The binder covers a largely helical face of its target, a HEPN domain-containing protein from Actinomycetes. Acidic and basic side chains line this surface, with a leucine-rich patch near one end and a phenylalanine at the other. The binder is an 83-residue minibinder whose second helix supplies most of the contacts.

Target sequence: MPAVSLADRMLLHLSTRKKAEIQAIPVGGGLHPFPLTDGLRQIVSDRLTFAGEHLRIGDKLLFELHFRAAISRHYYAMYHSARAIVFAVHGGDDFQQHSVLPRHLPNNMTDATVREVQLTDARLLRNEADYDLYPIGQSDWETDGRRLATVAADFVKACEDFALLNGIV

Starting binder: MSRKDKLMDALLALLAQQYQLRKQIDELEEEIKKYAAESSSDSEAAIRLRFLERRLKQVEAREDQAEEFIEALFEEYLEAEAS

Co-folded model of the target and the binder:
Amino acid sequence: MPAVSLADRMLLHLSTRKKAEIQAIPVGGGLHPFPLTDGLRQIVSDRLTFAGEHLRIGDKLLFELHFRAAISRHYYAMYHSARAIVFAVHGGDDFQQHSVLPRHLPNNMTDATVREVQLTDARLLRNEADYDLYPIGQSDWETDGRRLATVAADFVKACEDFALLNGIV
Amino acid sequence: MSRKDKLMDALLALLAQQYQLRKQIDELEEEIKKYAAESSSDSEAAIRLRFLERRLKQVEAREDQAEEFIEALFEEYLEAEAS
Repeated sequence: MPAVSLADRMLLHLSTRKKAEIQAIPVGGGLHPFPLTDGLRQIVSDRLTFAGEHLRIGDKLLFELHFRAAISRHYYAMYHSARAIVFAVHGGDDFQQHSVLPRHLPNNMTDATVREVQLTDARLLRNEADYDLYPIGQSDWETDGRRLATVAADFVKACEDFALLNGIV
Repeated sequence: MSRKDKLMDALLALLAQQYQLRKQIDELEEEIKKYAAESSSDSEAAIRLRFLERRLKQVEAREDQAEEFIEALFEEYLEAEAS
């Protein structure tokens, strides 16, 4: 098991709390020794960094012609970046379920309706790539794998731009 | 579709990706300069600078990876062309 500092344990705990739970934390109290706002911004920044790592790994798998695995990594890049901005805008992790998250993307995100469809379609494609035994051949997944890689890169960038533009990070 | 044609399609896609990554690097470097001048006296600017530096490092790693793939694929393309 990896060693986790007290500060990291506290951030991990906060990163999965619902809005109501976060609002219940006493401001300036002894419950957490750092400013709550800084911690929440750190969580958003770290989740966006994590999404970027999924992109890099997905691109490597794509180059190696592991199209089904690349689909999975590219979806998780989109998922974590979306989760980061929804967490920030909503003020909690209430909408983290895969089937729920797309419809909670911020309305003021550039092309928000398109982004909801992109994340929904990516989730369904990942379910197919992870669980459908057929088609057997990796090459049968190539077109969808390459298309999703492009969509995921654009989606993650859109989430990062939104976070910067709106002062979330 | 011939192996050579598939290699060229893959090369073109990687070159397009590399172009977009290089564009993002340029944009991030400009943003970093903006906040670097403010970071010692403004805690908000310091937070944004750290985020932008992490983002730049990630985009640079992806660009390096794309360049490695382009080089490898171009060698395969030349081999296919010679056969």

None of these binders has been made or assayed; structures and outcomes alike are computed. Every substitution is in the binder, and each variant is compared with the parent sequence, the best design up to that point.

## Variant 1: positions 24 and 58

The substitutions are glutamine 24 to asparagine and glutamine 58 to phenylalanine. Gln24, on the first helix, rests against target Lys157. Gln58, on the second, lies over target Thr49 and Gly52 and hydrogen-bonds to the Thr49 backbone.

Relative to the parent sequence, the pair is predicted to weaken the association. No reliable binding geometry emerges, but phenylalanine cannot supply that hydrogen bond, a plausible cost.

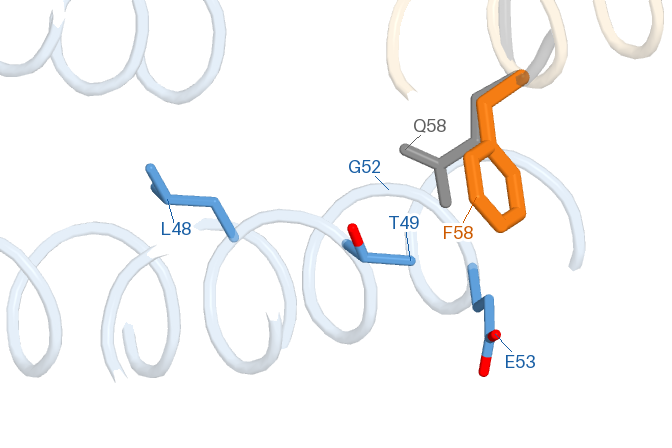
Glutamine 58 to phenylalanine beside target Thr49 and Gly52, with the old side chain gray, the new one orange and target residues blue. Each close-up shows one of several predicted models, with close polar atoms joined by dashes; the discussion ignores those that don't recur across predictions.

## Variant 2: positions 62 and 69

This variant changes arginine 62 to glutamine and phenylalanine 69 to tyrosine. Arg62 lies against target Leu55 and Arg56 and forms a salt bridge with Asp59; Phe69 meets target Lys60 and Phe63.

The modelled result is a poorer binder, of uncertain placement. Losing the charge pair may be responsible, though the two effects cannot be separated.

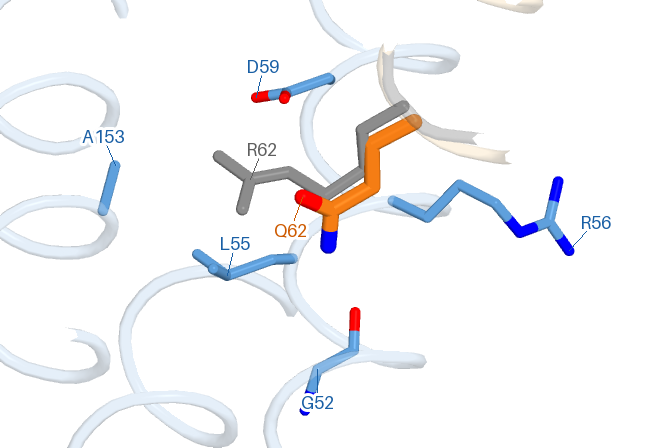
Arginine 62 to glutamine, overlaid on the parent's pose near target Leu55, Arg56 and Asp59.

## Variant 3: positions 58 and 69

Glutamine 58 to glycine removes the side chain bonded to target Thr49, while phenylalanine 69 to tryptophan enlarges the ring beside target Lys60 and Phe63.

The variant loses predicted affinity, and its contacts are unresolved. Glycine probably both empties a contact site and destabilizes the helix; tryptophan's share is unknown.

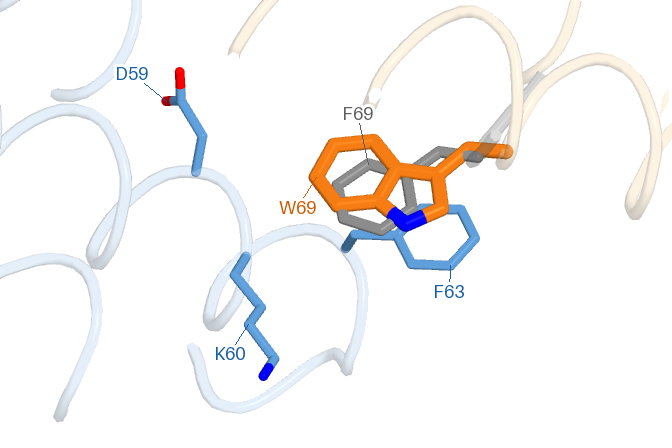
Phenylalanine 69 to tryptophan beside target Asp59, Lys60 and Phe63.

## Variant 4: positions 48 and 51

Arginine 48 to tryptophan accompanies phenylalanine 51 to tryptophan. Arg48 touches target Leu164, close to the like charge of target Arg41. Phe51 nestles among target Ser45, Leu48, Glu160 and Val169.

The computed grip loosens, leaving no dependable pose. Two bulky indole rings may be more than this patch accommodates.

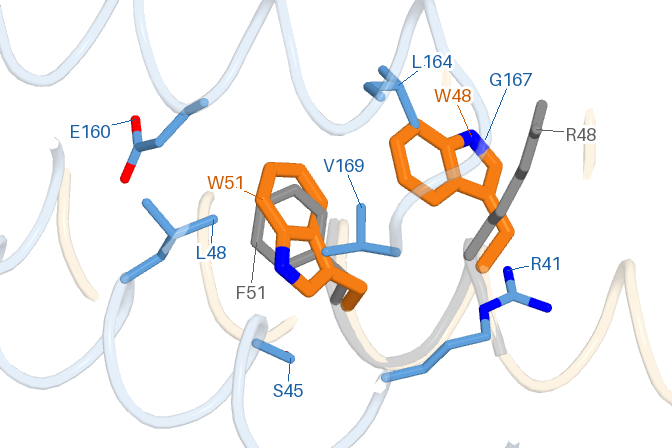
Arginine 48 and phenylalanine 51 to tryptophan, overlaid on the parent's pose near target Arg41, Leu48 and Leu164.

## Variant 5: positions 27 and 61

Glutamate 27 to aspartate shortens a first-helix side chain that grazes target Lys157. Alanine 61 to aspartate adds a charge where the second helix just reaches target Arg56.

Predicted affinity rises, and this variant becomes the parent sequence. Asp27 has no lasting contact, and Asp61 still only brushes Arg56. Farther away, binder Glu44 and Ile47 settle against target Arg41 and Asp38 respectively, and binder Arg48 hydrogen-bonds to the backbone of target Val169. Attraction between Asp61 and Arg56 may help, but local contacts do not explain the gain.

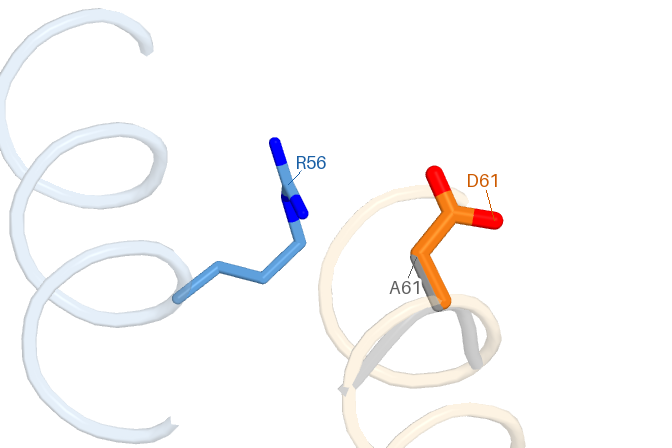
Alanine 61 to aspartate beside target Arg56.

## Variant 6: positions 41, 44 and 51

The substitutions are serine 41 to threonine, glutamate 44 to glutamine and phenylalanine 51 to tyrosine. Ser41, in the loop, has no regular partner; Glu44 pairs with target Arg41; Phe51 occupies the target's Leu48 patch, now also touching Leu164.

Together they greatly weaken the predicted association, and the binder cannot be placed reliably. Burying a hydroxyl among nonpolar side chains is one possible cause.

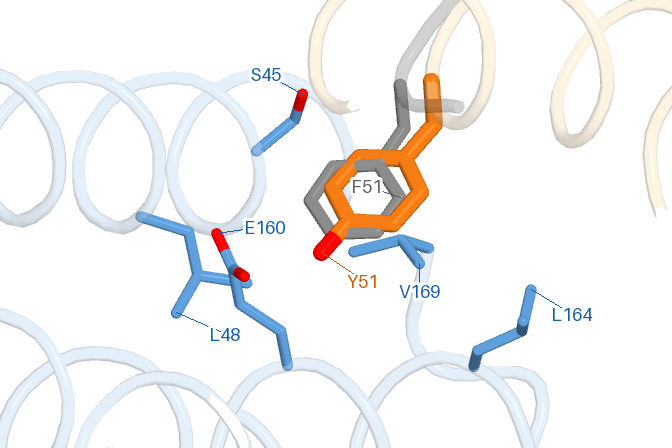
Phenylalanine 51 to tyrosine among target Leu48, Leu164 and Val169.

## Variant 7: positions 48, 51 and 55

This variant combines arginine 48 to lysine, phenylalanine 51 to tryptophan and arginine 55 to histidine. Arg48 and Phe51 share target Leu164 and Val169, while Arg55 forms salt bridges with target Glu160 and Asp161 despite nearby Lys157.

It is expected to be a much poorer binder, with no trustworthy geometry. Histidine, short and mostly neutral, probably forfeits the bridges, and tryptophan may again crowd the patch.

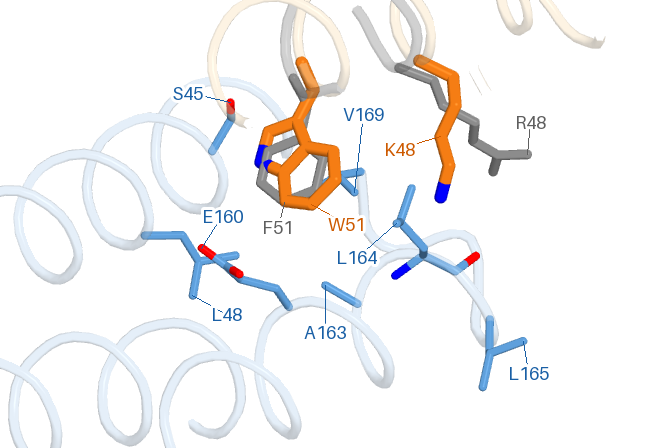
Phenylalanine 51 to tryptophan and arginine 48 to lysine, overlaid on the parent's pose near target Glu160, Leu164 and Val169.

## Variant 8: positions 17, 52 and 58

The changes are glutamine 17 to glutamate, leucine 52 to phenylalanine and glutamine 58 to valine. Gln17 hydrogen-bonds from the first helix to target Asp59, Leu52 touches target Leu164, and Gln58 holds the backbone of target Thr49.

The variant loses much of its predicted affinity. Its contacts are uncertain, but glutamate would likely repel Asp59, and valine's side chain cannot form hydrogen bonds.

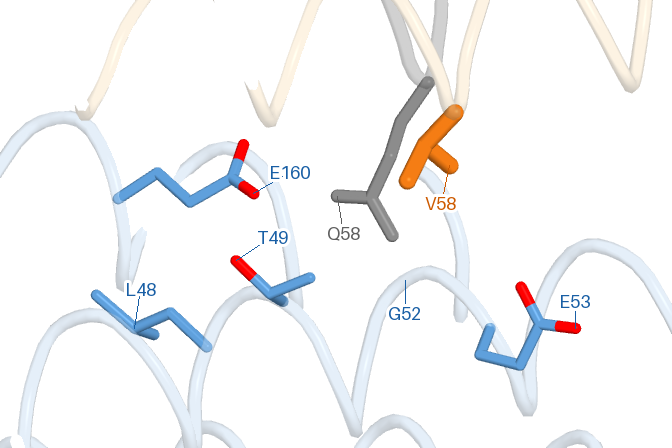
Glutamine 58 to valine beside target Thr49 and Gly52.

## Variant 9: positions 4, 51 and 76

Lysine 4 to alanine and glutamate 76 to lysine join phenylalanine 51 to tyrosine. Of the original residues, only Phe51 steadily engages the target, at the leucine-rich patch.

The modelled grip loosens sharply, without a well-defined pose. Tyrosine 51 now features in two large losses with different companions, which implicates its hydroxyl without isolating it.

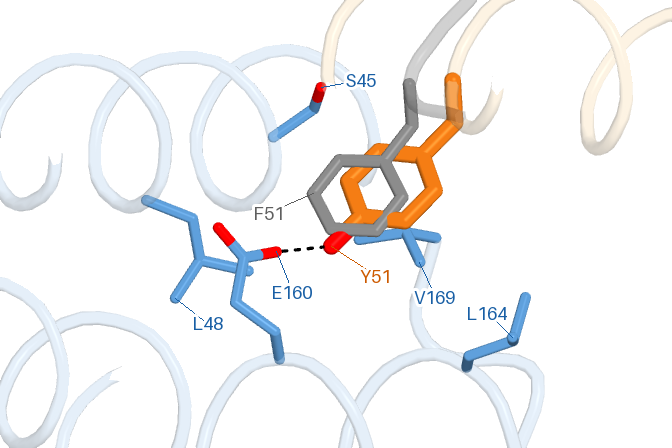
Phenylalanine 51 to tyrosine among target Ser45, Leu48, Glu160, Leu164 and Val169.

## Variant 10: positions 41 and 65

Serine 41 to threonine is paired with glutamine 65 to aspartate. Ser41 makes no stable contact; Gln65 leans on target Lys60 and hydrogen-bonds to the backbone of target Arg56.

Predicted affinity rises, and both substitutions enter the parent sequence. Thr41 remains unengaged, but binder Asp65 and Asp61 both form salt bridges with Arg56, and binder Arg54 settles onto target Thr49. The contacts that positions 44, 47 and 48 gained earlier disappear. Flanking the arginine with carboxylates one helical turn apart probably outweighs those losses.

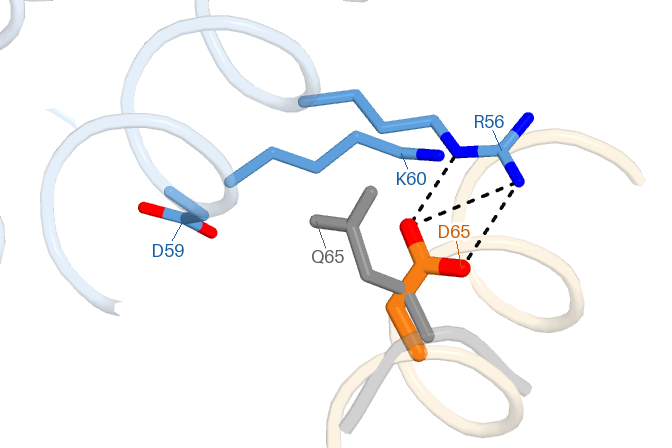
Glutamine 65 to aspartate beside target Arg56, Asp59 and Lys60.

## Variant 11: positions 24 and 58

Glutamine 24 to tyrosine alters the residue against target Lys157, and glutamine 58 to asparagine shortens the one over target Thr49 and Gly52.

The pair markedly weakens the computed association and leaves the binding mode undetermined. Asparagine keeps the amide but may fall short of the Thr49 backbone; the tyrosine could also contribute.

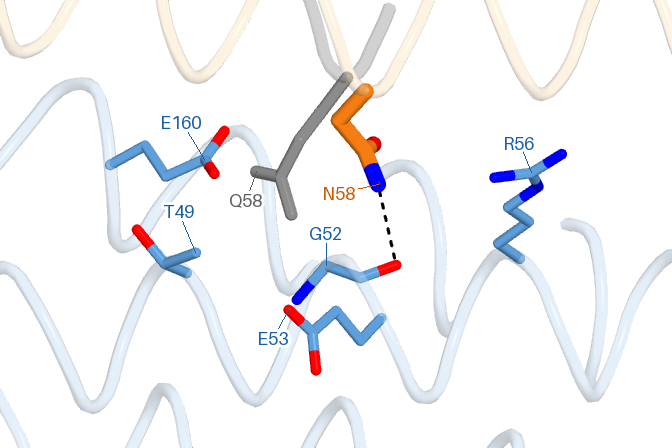
Glutamine 58 to asparagine beside target Thr49, Gly52 and Glu53.

## Variant 12: positions 54 and 69

The substitutions are arginine 54 to isoleucine and phenylalanine 69 to leucine. Arg54 pairs with target Asp46 and hydrogen-bonds to Ser45 and Thr49; Phe69 lies against target Lys60 and Phe63.

The prediction is a far poorer binder with no settled orientation. Isoleucine cannot reproduce that polar network, a likely cost, and leucine may cover Phe63 less well than a ring does.

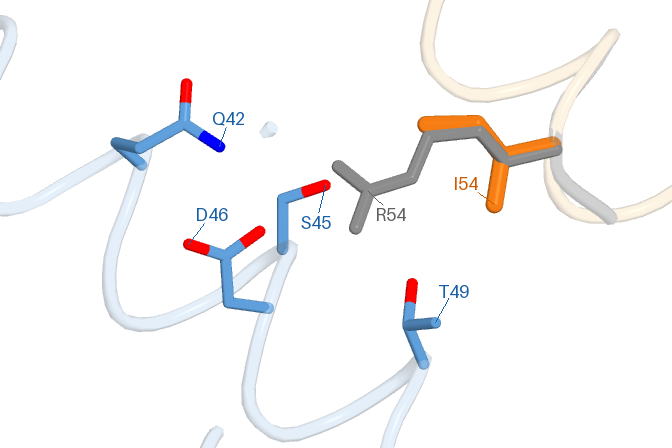
Arginine 54 to isoleucine, overlaid on the parent's pose near target Ser45, Asp46 and Thr49.

## Variant 13: positions 44 and 50

Glutamate 44 to glutamine neutralizes the salt-bridge partner of target Arg41. Arginine 50 to asparagine replaces a second-helix residue with no persistent contact.

The variant gains predicted affinity and becomes the parent sequence. Gln44 rests against Arg41, while Asn50 stays free. Binder Ser43 hydrogen-bonds to target Asp38, binder Ile47 touches that aspartate again, and binder Arg48 regains the backbone of target Val169. A closer fit may compensate for the salt bridge, suggesting that Gln44 is not the main trouble in variant 6.

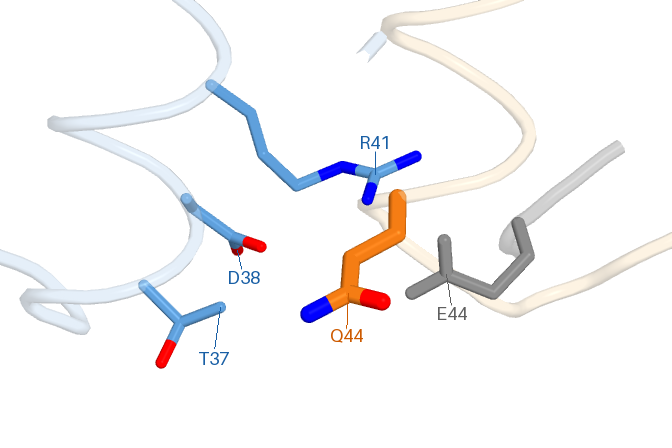
Glutamate 44 to glutamine near target Asp38 and Arg41, with the old binder overlaid on the new pose.

## Variant 14: positions 51 and 54

Phenylalanine 51 to methionine replaces the ring in the target's leucine-rich patch, and arginine 54 to tyrosine replaces the partner of target Ser45, Asp46 and Thr49.

The predicted grip loosens greatly. The binder adopts a different pose, in which neither new residue keeps hold of the target. The original pair probably helps fix the helix in register.

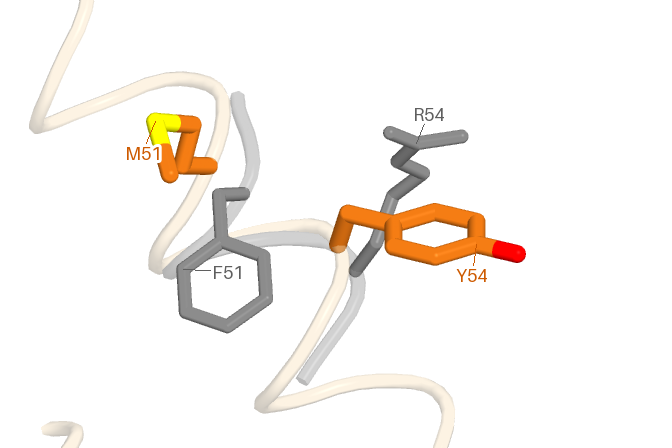
Phenylalanine 51 to methionine and arginine 54 to tyrosine, with the old binder overlaid on the new pose and no target residue near enough to draw.

## Variant 15: positions 36, 69 and 73

This variant combines alanine 36 to lysine, phenylalanine 69 to tyrosine and leucine 73 to tyrosine. Ala36, on the first helix, lacks a steady partner; Phe69 meets target Lys60 and Phe63; Leu73 only skims Phe63.

Computed affinity rises, and all three are kept. Tyr69 stays against Phe63 and hydrogen-bonds to target Glu64, while Tyr73 bonds to the Phe63 backbone. Binder Asp65 now touches Lys60, and Lys36 remains unengaged. This edge seems to suit hydroxyl-bearing rings, although no substitution is isolated, and variant 2's loss now points more toward removal of Arg62.

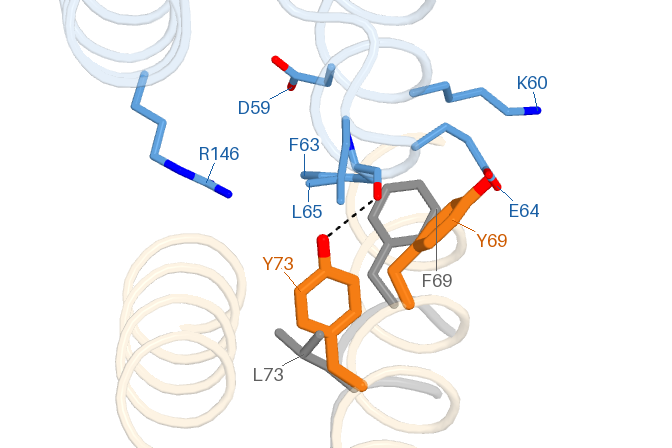
Phenylalanine 69 and leucine 73 to tyrosine beside target Lys60, Phe63 and Glu64.

## The resulting interface

Variant 15 is the best design overall, predicted to bind far better than the starting binder. It accumulates Asp27, Lys36, Thr41, Gln44, Asn50, Asp61, Asp65, Tyr69 and Tyr73.

Final binder: MSRKDKLMDALLALLAQQYQLRKQIDDLEEEIKKYKAESSTDSQAAIRLNFLERRLKQVEDREDDAEEYIEAYFEEYLEAEAS

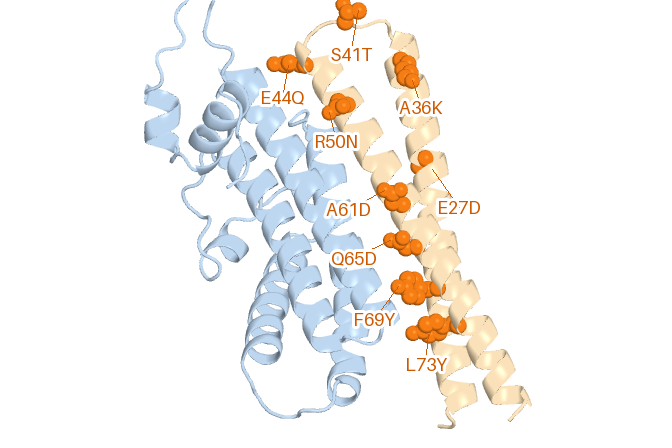
The final complex, with the target pale blue, the binder pale orange and side chains that differ from the start as orange spheres.

The predictions favor a helix with phenylalanine at 51, against target Leu48, Leu164 and Val169, and glutamine at 58, reaching the backbone of target Thr49. They favor complementary charges around these: arginine at 54 for target Asp46, at 55 for target Glu160 and Asp161, and at 62 for target Asp59, with aspartates at 61 and 65 for target Arg56. At the ends, neutral glutamine serves at 44, arginine at 48 reaches the target backbone, and tyrosines at 69 and 73 find hydrogen-bond partners at target Glu64 and Phe63.

They disfavor a larger, hydroxylated or flexible side chain at 51, a shorter or nonpolar one at 58, removal of the bridging arginines, and an acid at 17 facing target Asp59. Because every variant carries several substitutions, each of these preferences remains an inference.